# Designing a nanobody against a Bradyrhizobium glutaredoxin family protein

The target, a glutaredoxin family protein from Bradyrhizobium: MYASTSSMFRTRPHVGDIVVYGSRWCGITMMVRRHLDRAGVPYHFVDWEAYPEARSQLEWLAGGRIASPTVTIGGQVLVQPSLRELDWALTRAGYR

The starting nanobody (both chains numbered sequentially): EVQLVESGGGTVQPGGSLRLSCEVSGTGIFILSMGWDRQAPGKQRELVATITDYGKTEYADSVKGRFAISRDKDKNTVYLEMNNLKPEDTAVYYCDVHYIDFRRLRVYRSWGQGTQVTVSS

Backbone model:
């Protein structure tokens, strides 16, 4: 038994979904964003000072403290990753 | 997952105007951008216009100056004002949304069933 192919094609995960959450003015967040930019890795930025609901939801799902930046890669949550941790996570997810 | 309700298509003569709208609803989502693609018979789907959550707009070259995209943040509704319509604008127009689903912490793209715009000479 198979679902309709038309409904499957109308909603799908975006390939290469990386989201950087945090404060636009945080130096560590700027450094992570610059690193992704230089590596040619596409990502979305969510300024959680402009969108506090995003911060609240992420804190709830992470079960505790989060800090700027928090990076998600296909559903994995990295709180304030080092650039080495970020690169390793990108490799495991198939971005490098 | 989101629901998309498109409206405003129809048949007009060249030089006419139409306004498309798309209301986006869903729980636990954050909308990154909204916009419109179109697909004419025998052609590939092409981007028409997008608007981001912070208000930046982008347009296909073929529609610049004639089409205007806007949004109502309170209703999560995107509009496409289409002016000075030409026969080459005839296509199915699809509402096209990129959003974060917080339950999955992933980015999704969704689009509607489409609405037909026909510009007959």
């Amino acid at each position: 038994m198979y679902a309709s192919t038309s409904s499957m094609f109308r909603t799908r995960p975006h390939v290469g979904d990386i989201v950087v959450y945090g404060s636009r003015w945080c130096g560590i967040t700027m450094m992570v964003r610059r690193h992704l930019d230089r590596a040619g890795v596409p990502y979305h930025f969510v300024d959680w000072e402009a969108y506090p609901e995003a911060r609240s939801q992420l804190e709830w799902l992470a079960g505790g403290r989060i800090a700027s930046p928090t990076v998600t890669i296909g559903g994995q949550v990295l709180v304030q990753p080092s650039l080495r941790e970020l690169d390793w996570a990108l490799t495991r997810a198939g971005y490098r | 997952e989101v629901q998309l309700v498109e409206s405003g298509g129809g048949t007009v003569q060249p030089g006419g105007s139409l306004r498309l709208s798309c209301e986006v609803s869903g729980t636990g989502i954050f909308i990154l951008s909204m916009g419109w693609d179109r697909q004419a018979p025998g052609k590939q789907r092409e981007l028409v216009a997008t608007i981001t959550d912070y208000g930046k707009t982008e347009y296909a070259d073929s529609v610049k100056g004639r089409f205007a995209i806007s949004r109502d943040k309170d209703k999560n509704t995107v509009y496409l004002e289409m002016n000075n319509l030409k026969p080459e604008d005839t296509a199915v127009y699809y509402c096209d949304v990129h959003y974060i689903d917080f339950r999955r912490l992933r980015v999704y793209r969704s689009w509607g069933q489409g609405t037909q715009v026909t510009v007959s000479s």

Every structure and outcome here was computed, and none was measured.

1. The F102M/L105Y variant, modelled with the target, was seemingly a weaker binder than the starting baseline. In the binder's CDR3, Phe102 had rested against target Tyr21, Ala54 and Gln57, while Leu105 met Leu58 and Leu61 on a target helix. Trading a flat ring for a flexible chain, and a leucine for a bulky phenol, may have spoiled this largely nonpolar fit. The variant could not be placed reliably, leaving its contacts unknown.

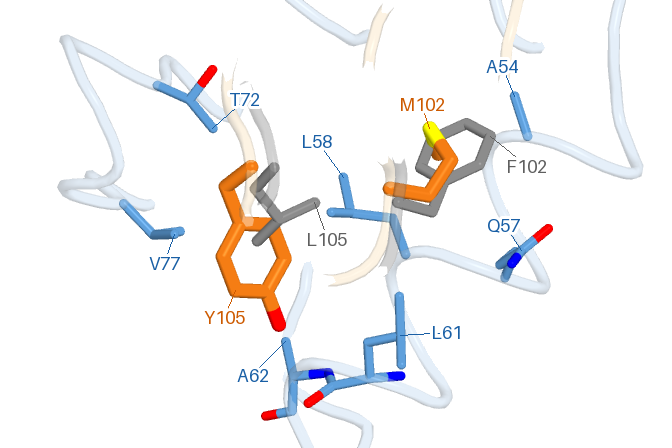
F102M/L105Y near target Ala54, Gln57, Leu58 and Leu61, with old side chains in gray, new ones in orange and target residues in blue. Throughout, dashed lines are the polar contacts of just the one model drawn; the text counts only contacts that most of the models share.

2. Binding was evaluated for L105N/R106Q/S110H, which was predicted to hurt it. These CDR3 replacements put a polar amide where Leu105 had met the target's leucines, removed the charge of Arg106 beside target Gly74, and changed the serine that hydrogen-bonded to target Thr11. Asparagine seemed a poor partner for leucines, but no dependable pose emerged to test that idea.

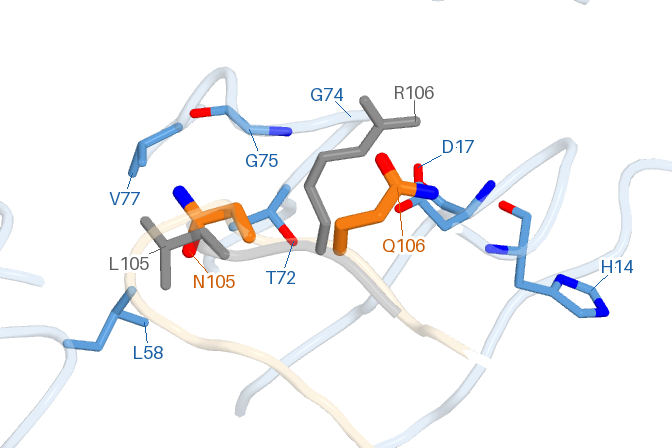
L105N/R106Q laid onto the earlier pose, near target Asp17, Leu58, Gly74 and Gly75.

3. With L32V/L105F in place, the binder was predicted to underperform the baseline. Leu32 in CDR1 had leaned on target His44, which the shorter valine might struggle to reach. Phenylalanine kept position 105 hydrophobic but made it wider and more rigid. The binding mode became uncertain, and either replacement could have been responsible.

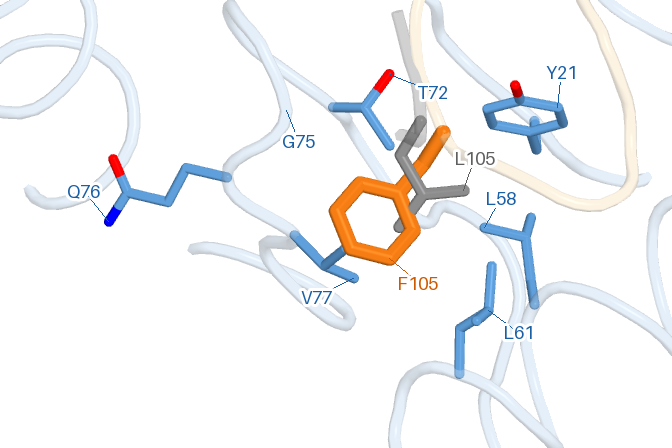
L105F among target Tyr21, Leu58, Leu61 and Thr72.

4. The L105R/V107L variant was, in the model, a much weaker binder, with no trustworthy pose. Arginine brought a charge to the patch formed by target Leu58 and Leu61, where shedding its water would probably be costly. Leucine also added length at binder position 107, where valine had fitted against target His14 and Asp17 and shared a backbone hydrogen bond with His14.

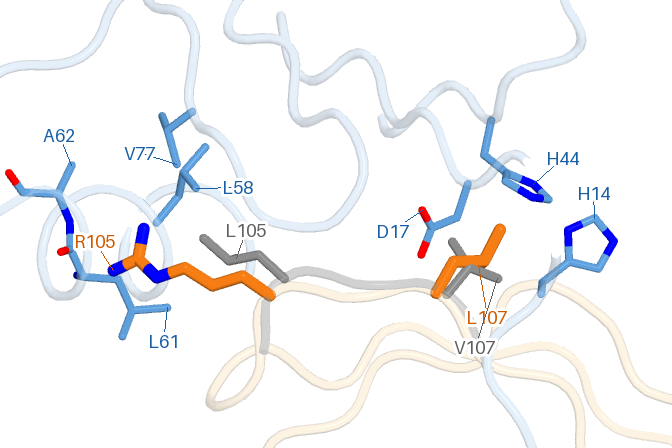
L105R/V107L laid onto the earlier pose, near target His14, Asp17, Leu58 and Leu61.

5. F102I/R106V was evaluated next and was predicted to weaken binding. Isoleucine kept binder position 102 nonpolar but lacked the ring that had lain against target Tyr21, and valine shortened the side chain beside target Gly74. Both branch close to the backbone, which may have constrained CDR3, though the complex was too uncertain to say.

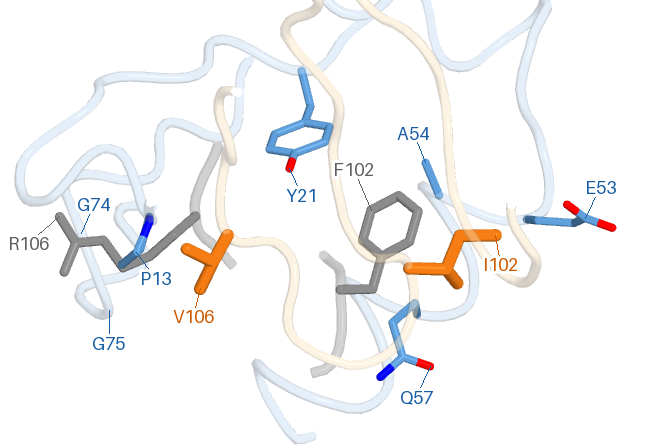
F102I/R106V near target Tyr21, Ala54, Gln57 and Gly74.

6. Carrying F102H/V107R, the binder fell far below the baseline in predicted binding. Histidine offered target Tyr21 a smaller, more polar ring. Arginine at binder position 107 might in principle have paired with target Asp17, but it was far longer than the valine that had sat there. No convincing arrangement of the two proteins was found.

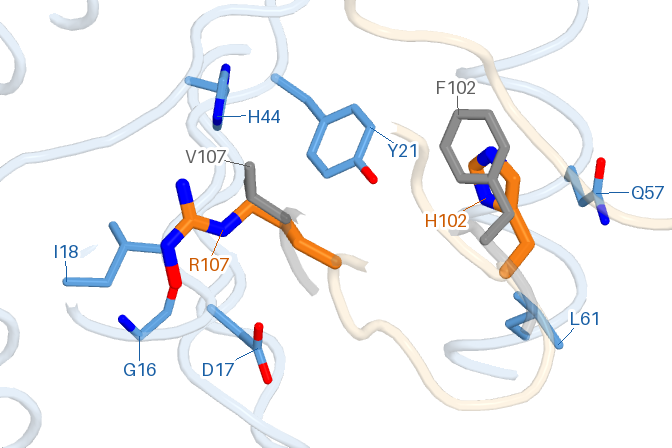
F102H/V107R near target Asp17, Tyr21, His44 and Gln57.

7. The modelled L105I/R109M variant was seemingly a weaker binder. Methionine removed a possible repulsion between binder Arg109 and target Arg12, and isoleucine merely moved the branch in the side chain facing target Leu58 and Leu61. Even so, the pose became unreliable. The old contacts did not explain this well, although Leu105 had been replaced in several setbacks, suggesting that its shape mattered.

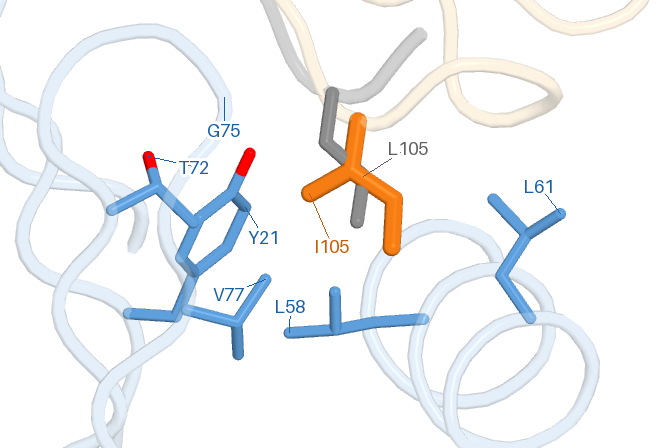
L105I beside target Leu58, Leu61, Thr72 and Gly75.

8. Binding was computed for Y54E/R104V, and it improved. In CDR2, Tyr54 had only grazed target Tyr51, whereas Glu54 formed a salt bridge with Arg24 in a target loop. Binder position 104 just brushed target Gly75 before and after. The new charge pair was the likelier explanation, though the replacements were not tested apart. Both were carried into the new baseline.

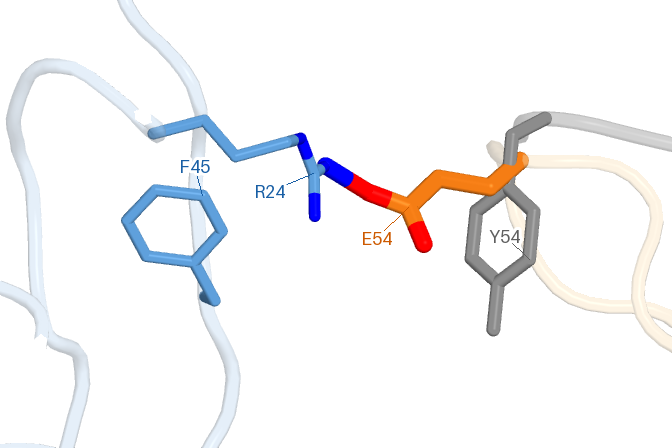
Y54E near target Arg24 and Phe45.

9. With F102W/V104T in place, the binder was predicted to outbind the baseline. Trp102 met the same target residues as phenylalanine had, Tyr21, Ala54 and Gln57, and its broader ring plausibly covered them better. Thr104 remained at the fringe near target Gly75. The gain came despite binder Tyr108 losing its packing with target Arg12, and binder Trp111 with target Arg10. This pair was kept too.

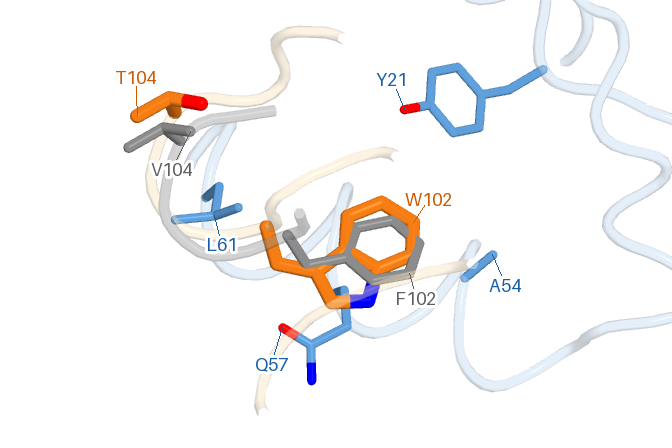
F102W/V104T near target Tyr21, Ala54, Gln57 and Leu61.

10. The D53E/V107L variant was seemingly a weaker binder when modelled. Glu53 in CDR2 still touched target Tyr51 but lost the hydrogen bond that aspartate had made to it. Leu107 kept its backbone hydrogen bonds to target His14 and Asp17 and added packing against His14 and Val19. Wider contact did not rescue the design, perhaps because of the lost bond or a strained fit for leucine.

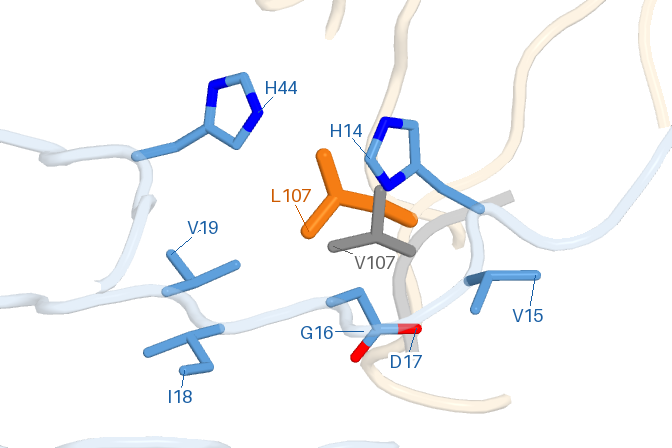
V107L among target His14, Asp17, Val19 and His44.

11. Binding was evaluated for F30H/S110G, which was predicted neither to help nor to hurt. His30 in CDR1 lay against target Val46 and Tyr51 just as phenylalanine had, while Gly110 gave up the hydrogen bond to target Thr11. Unless opposing effects cancelled, another ring could serve at position 30 and the serine's bond mattered little. The baseline stayed as it was.

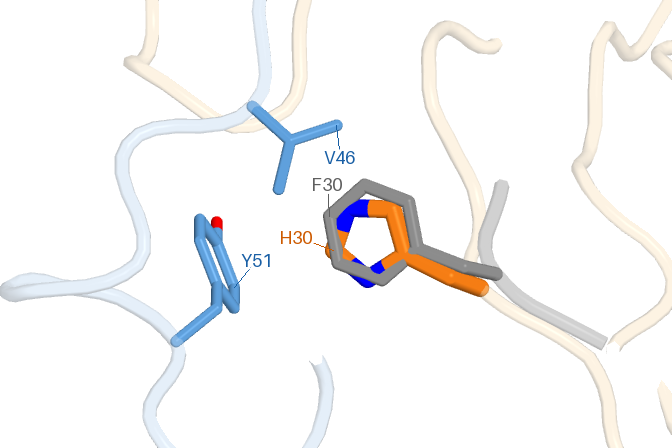
F30H against target Val46 and Tyr51.

12. Given D53L/E54D, the binder surpassed the baseline in predicted binding. Leu53 packed against target Val46 as well as Tyr51, and hydrogen-bonded to Tyr51 through the backbone. A hydrophobic side chain probably suited this nonpolar surface better than a carboxylate. Asp54 preserved the salt bridge to target Arg24, while binder Phe30 gained contact with target Ala54, and binder Trp102 with target Leu61. The pair became part of the baseline.

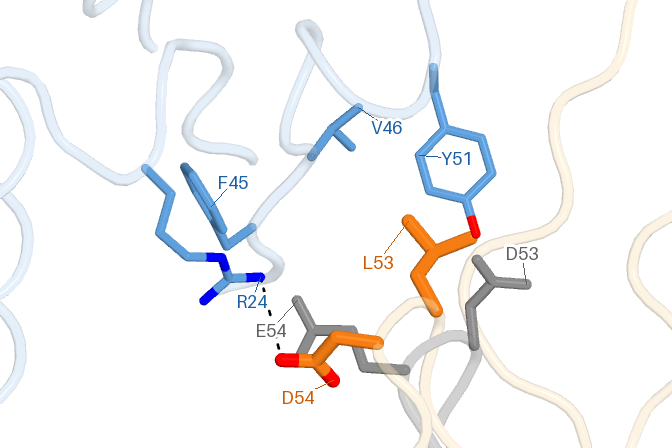
D53L/E54D near target Arg24, Phe45, Val46 and Tyr51.

13. In the modelled complex, the L53S/D54E/W102F variant was seemingly a weaker binder. Ser53 kept the backbone hydrogen bond to target Tyr51 but lost leucine's packing against Val46 and Tyr51, and Phe102 fell short of target Leu61. Since Glu54 still paired with target Arg24, the loss of nonpolar bulk at the other two positions was the more plausible cause.

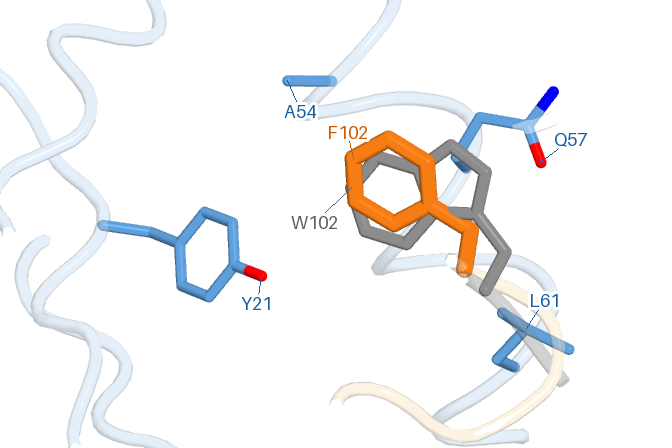
W102F near target Tyr21, Ala54, Gln57 and Leu61.

14. D54E/I100V/S110Q was evaluated and was predicted to strengthen binding. The longer Glu54 formed salt bridges with both Arg24 and Arg33 of the target and packed against Arg24 and Phe45. In CDR3, Val100 largely withdrew from target Val19 and Tyr21, and Gln110 made no lasting contact. The glutamate's reach probably outweighed those losses, although it had not picked up Arg33 in earlier designs, so its neighbours may have mattered. All three replacements went forward.

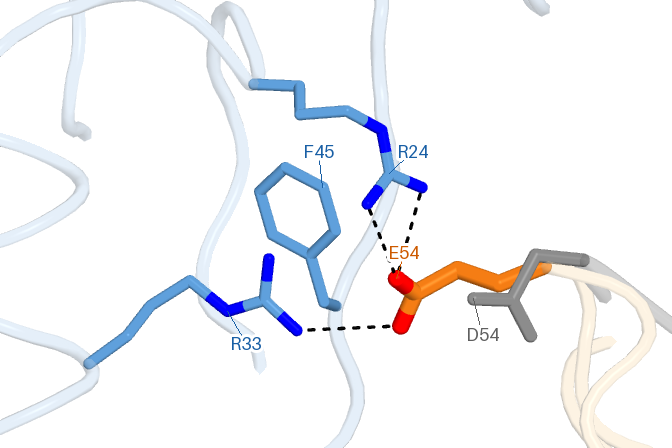
D54E among target Arg24, Arg33 and Phe45.

15. With F30N/S33I/R106P in place, the binder was predicted to trail the baseline by a wide margin, and no reliable pose remained. Asparagine removed the ring of binder Phe30, which had covered target Val46, Tyr51, Glu53 and Ala54. Isoleucine added bulk in CDR1 near target His44. Proline eliminated the salt bridge that binder Arg106 made with target Asp17 in this baseline, and would also restrict the CDR3 backbone. Any of these could have contributed.

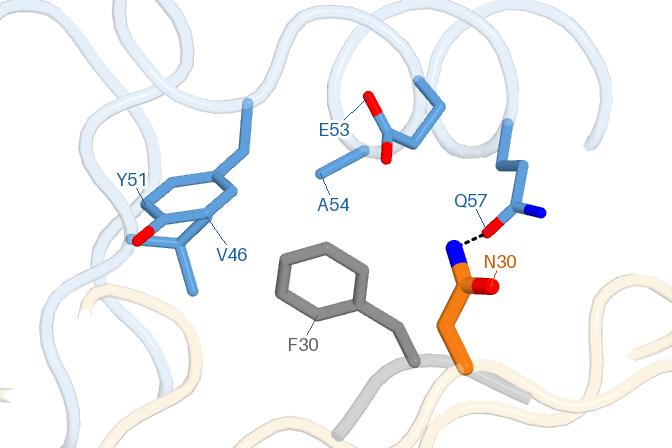
F30N near target Val46, Tyr51, Glu53 and Ala54.

16. The S33V/V107F variant was modelled as a much weaker binder, and its pose shifted. Val33, like serine, scarcely met target His44. Phe107 kept contact with His44 but lost valine's packing against target Gly16 and Asp17 and the backbone hydrogen bond to Asp17. Farther away, binder Glu54 parted from target Arg33 and Phe45. The ring may have been too large for its site, displacing the nanobody.

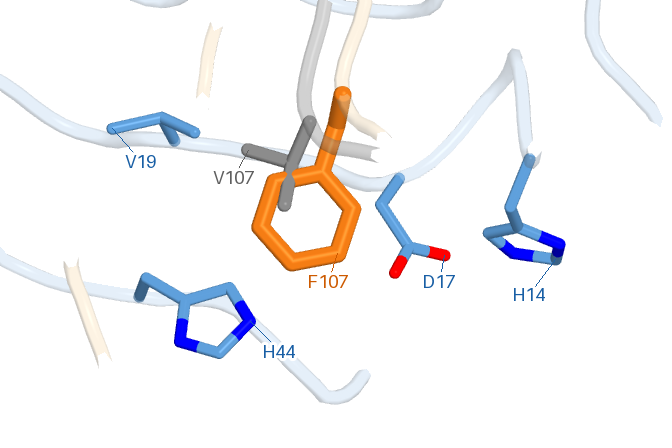
V107F near target His14, Asp17, Val19 and His44, with the old binder laid onto the new pose.

17. Binding was computed for L32S/R106K, which lowered it. Binder Ser32 stayed against target His44 and gained a hydrogen bond to it, but offered less nonpolar surface than leucine. Lys106 still touched target Asp17 and Gly74, yet no longer formed the salt bridge. Keeping the positive charge was apparently not enough to keep that pairing, which arginine's longer, forked side chain may have favored.

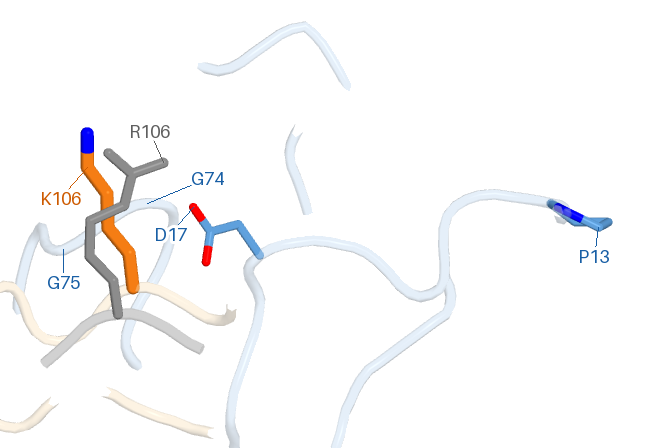
R106K near target Pro13, Asp17, Gly74 and Gly75.

The best overall was design 14, which had a confidently modelled interface and was predicted to bind far better than the start. It carried D53L/Y54E/I100V/F102W/R104T/S110Q.

Its sequence: EVQLVESGGGTVQPGGSLRLSCEVSGTGIFILSMGWDRQAPGKQRELVATITLEGKTEYADSVKGRFAISRDKDKNTVYLEMNNLKPEDTAVYYCDVHYVDWRTLRVYRQWGQGTQVTVSS

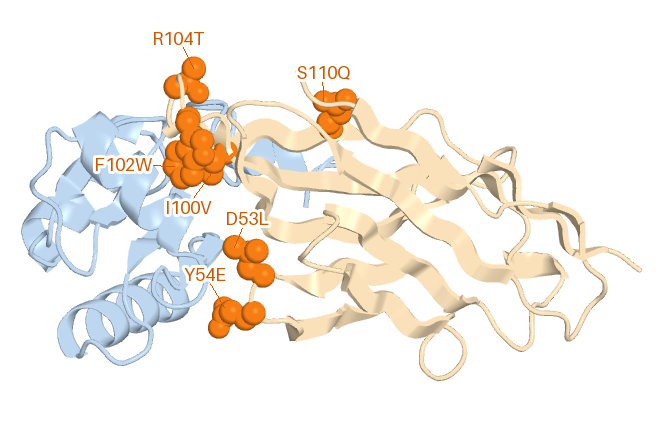
The final complex, with the target in pale blue, the binder in pale orange and the side chains that differ from the start as orange spheres.

Because replacements always came in groups, what this target wanted at each position remained an inference. In CDR3, the predictions favored a large aromatic side chain, ideally tryptophan, at 102 against target Tyr21, Ala54 and Gln57. They favored leucine at 105 by target Leu61, arginine at 106 to pair with target Asp17, and a compact valine at 107 among target Gly16, Asp17 and His44.

In CDR2, they favored leucine at 53 over target Val46 and Tyr51, and an acid at 54 facing target Arg24, with glutamate able to reach Arg33 as well. In CDR1, a ring at 30 suited the same Val46 and Tyr51 surface, and Leu32 joined His98 of CDR3 against target His44. Binder positions 104 and 110 appeared tolerant of change.

The predictions argued against enlarging Val107, replacing Leu105 or Arg106 even with close relatives, and putting smaller side chains at 32, 53 or 102. They favored matching shape and charge at these positions over simply touching more of the target.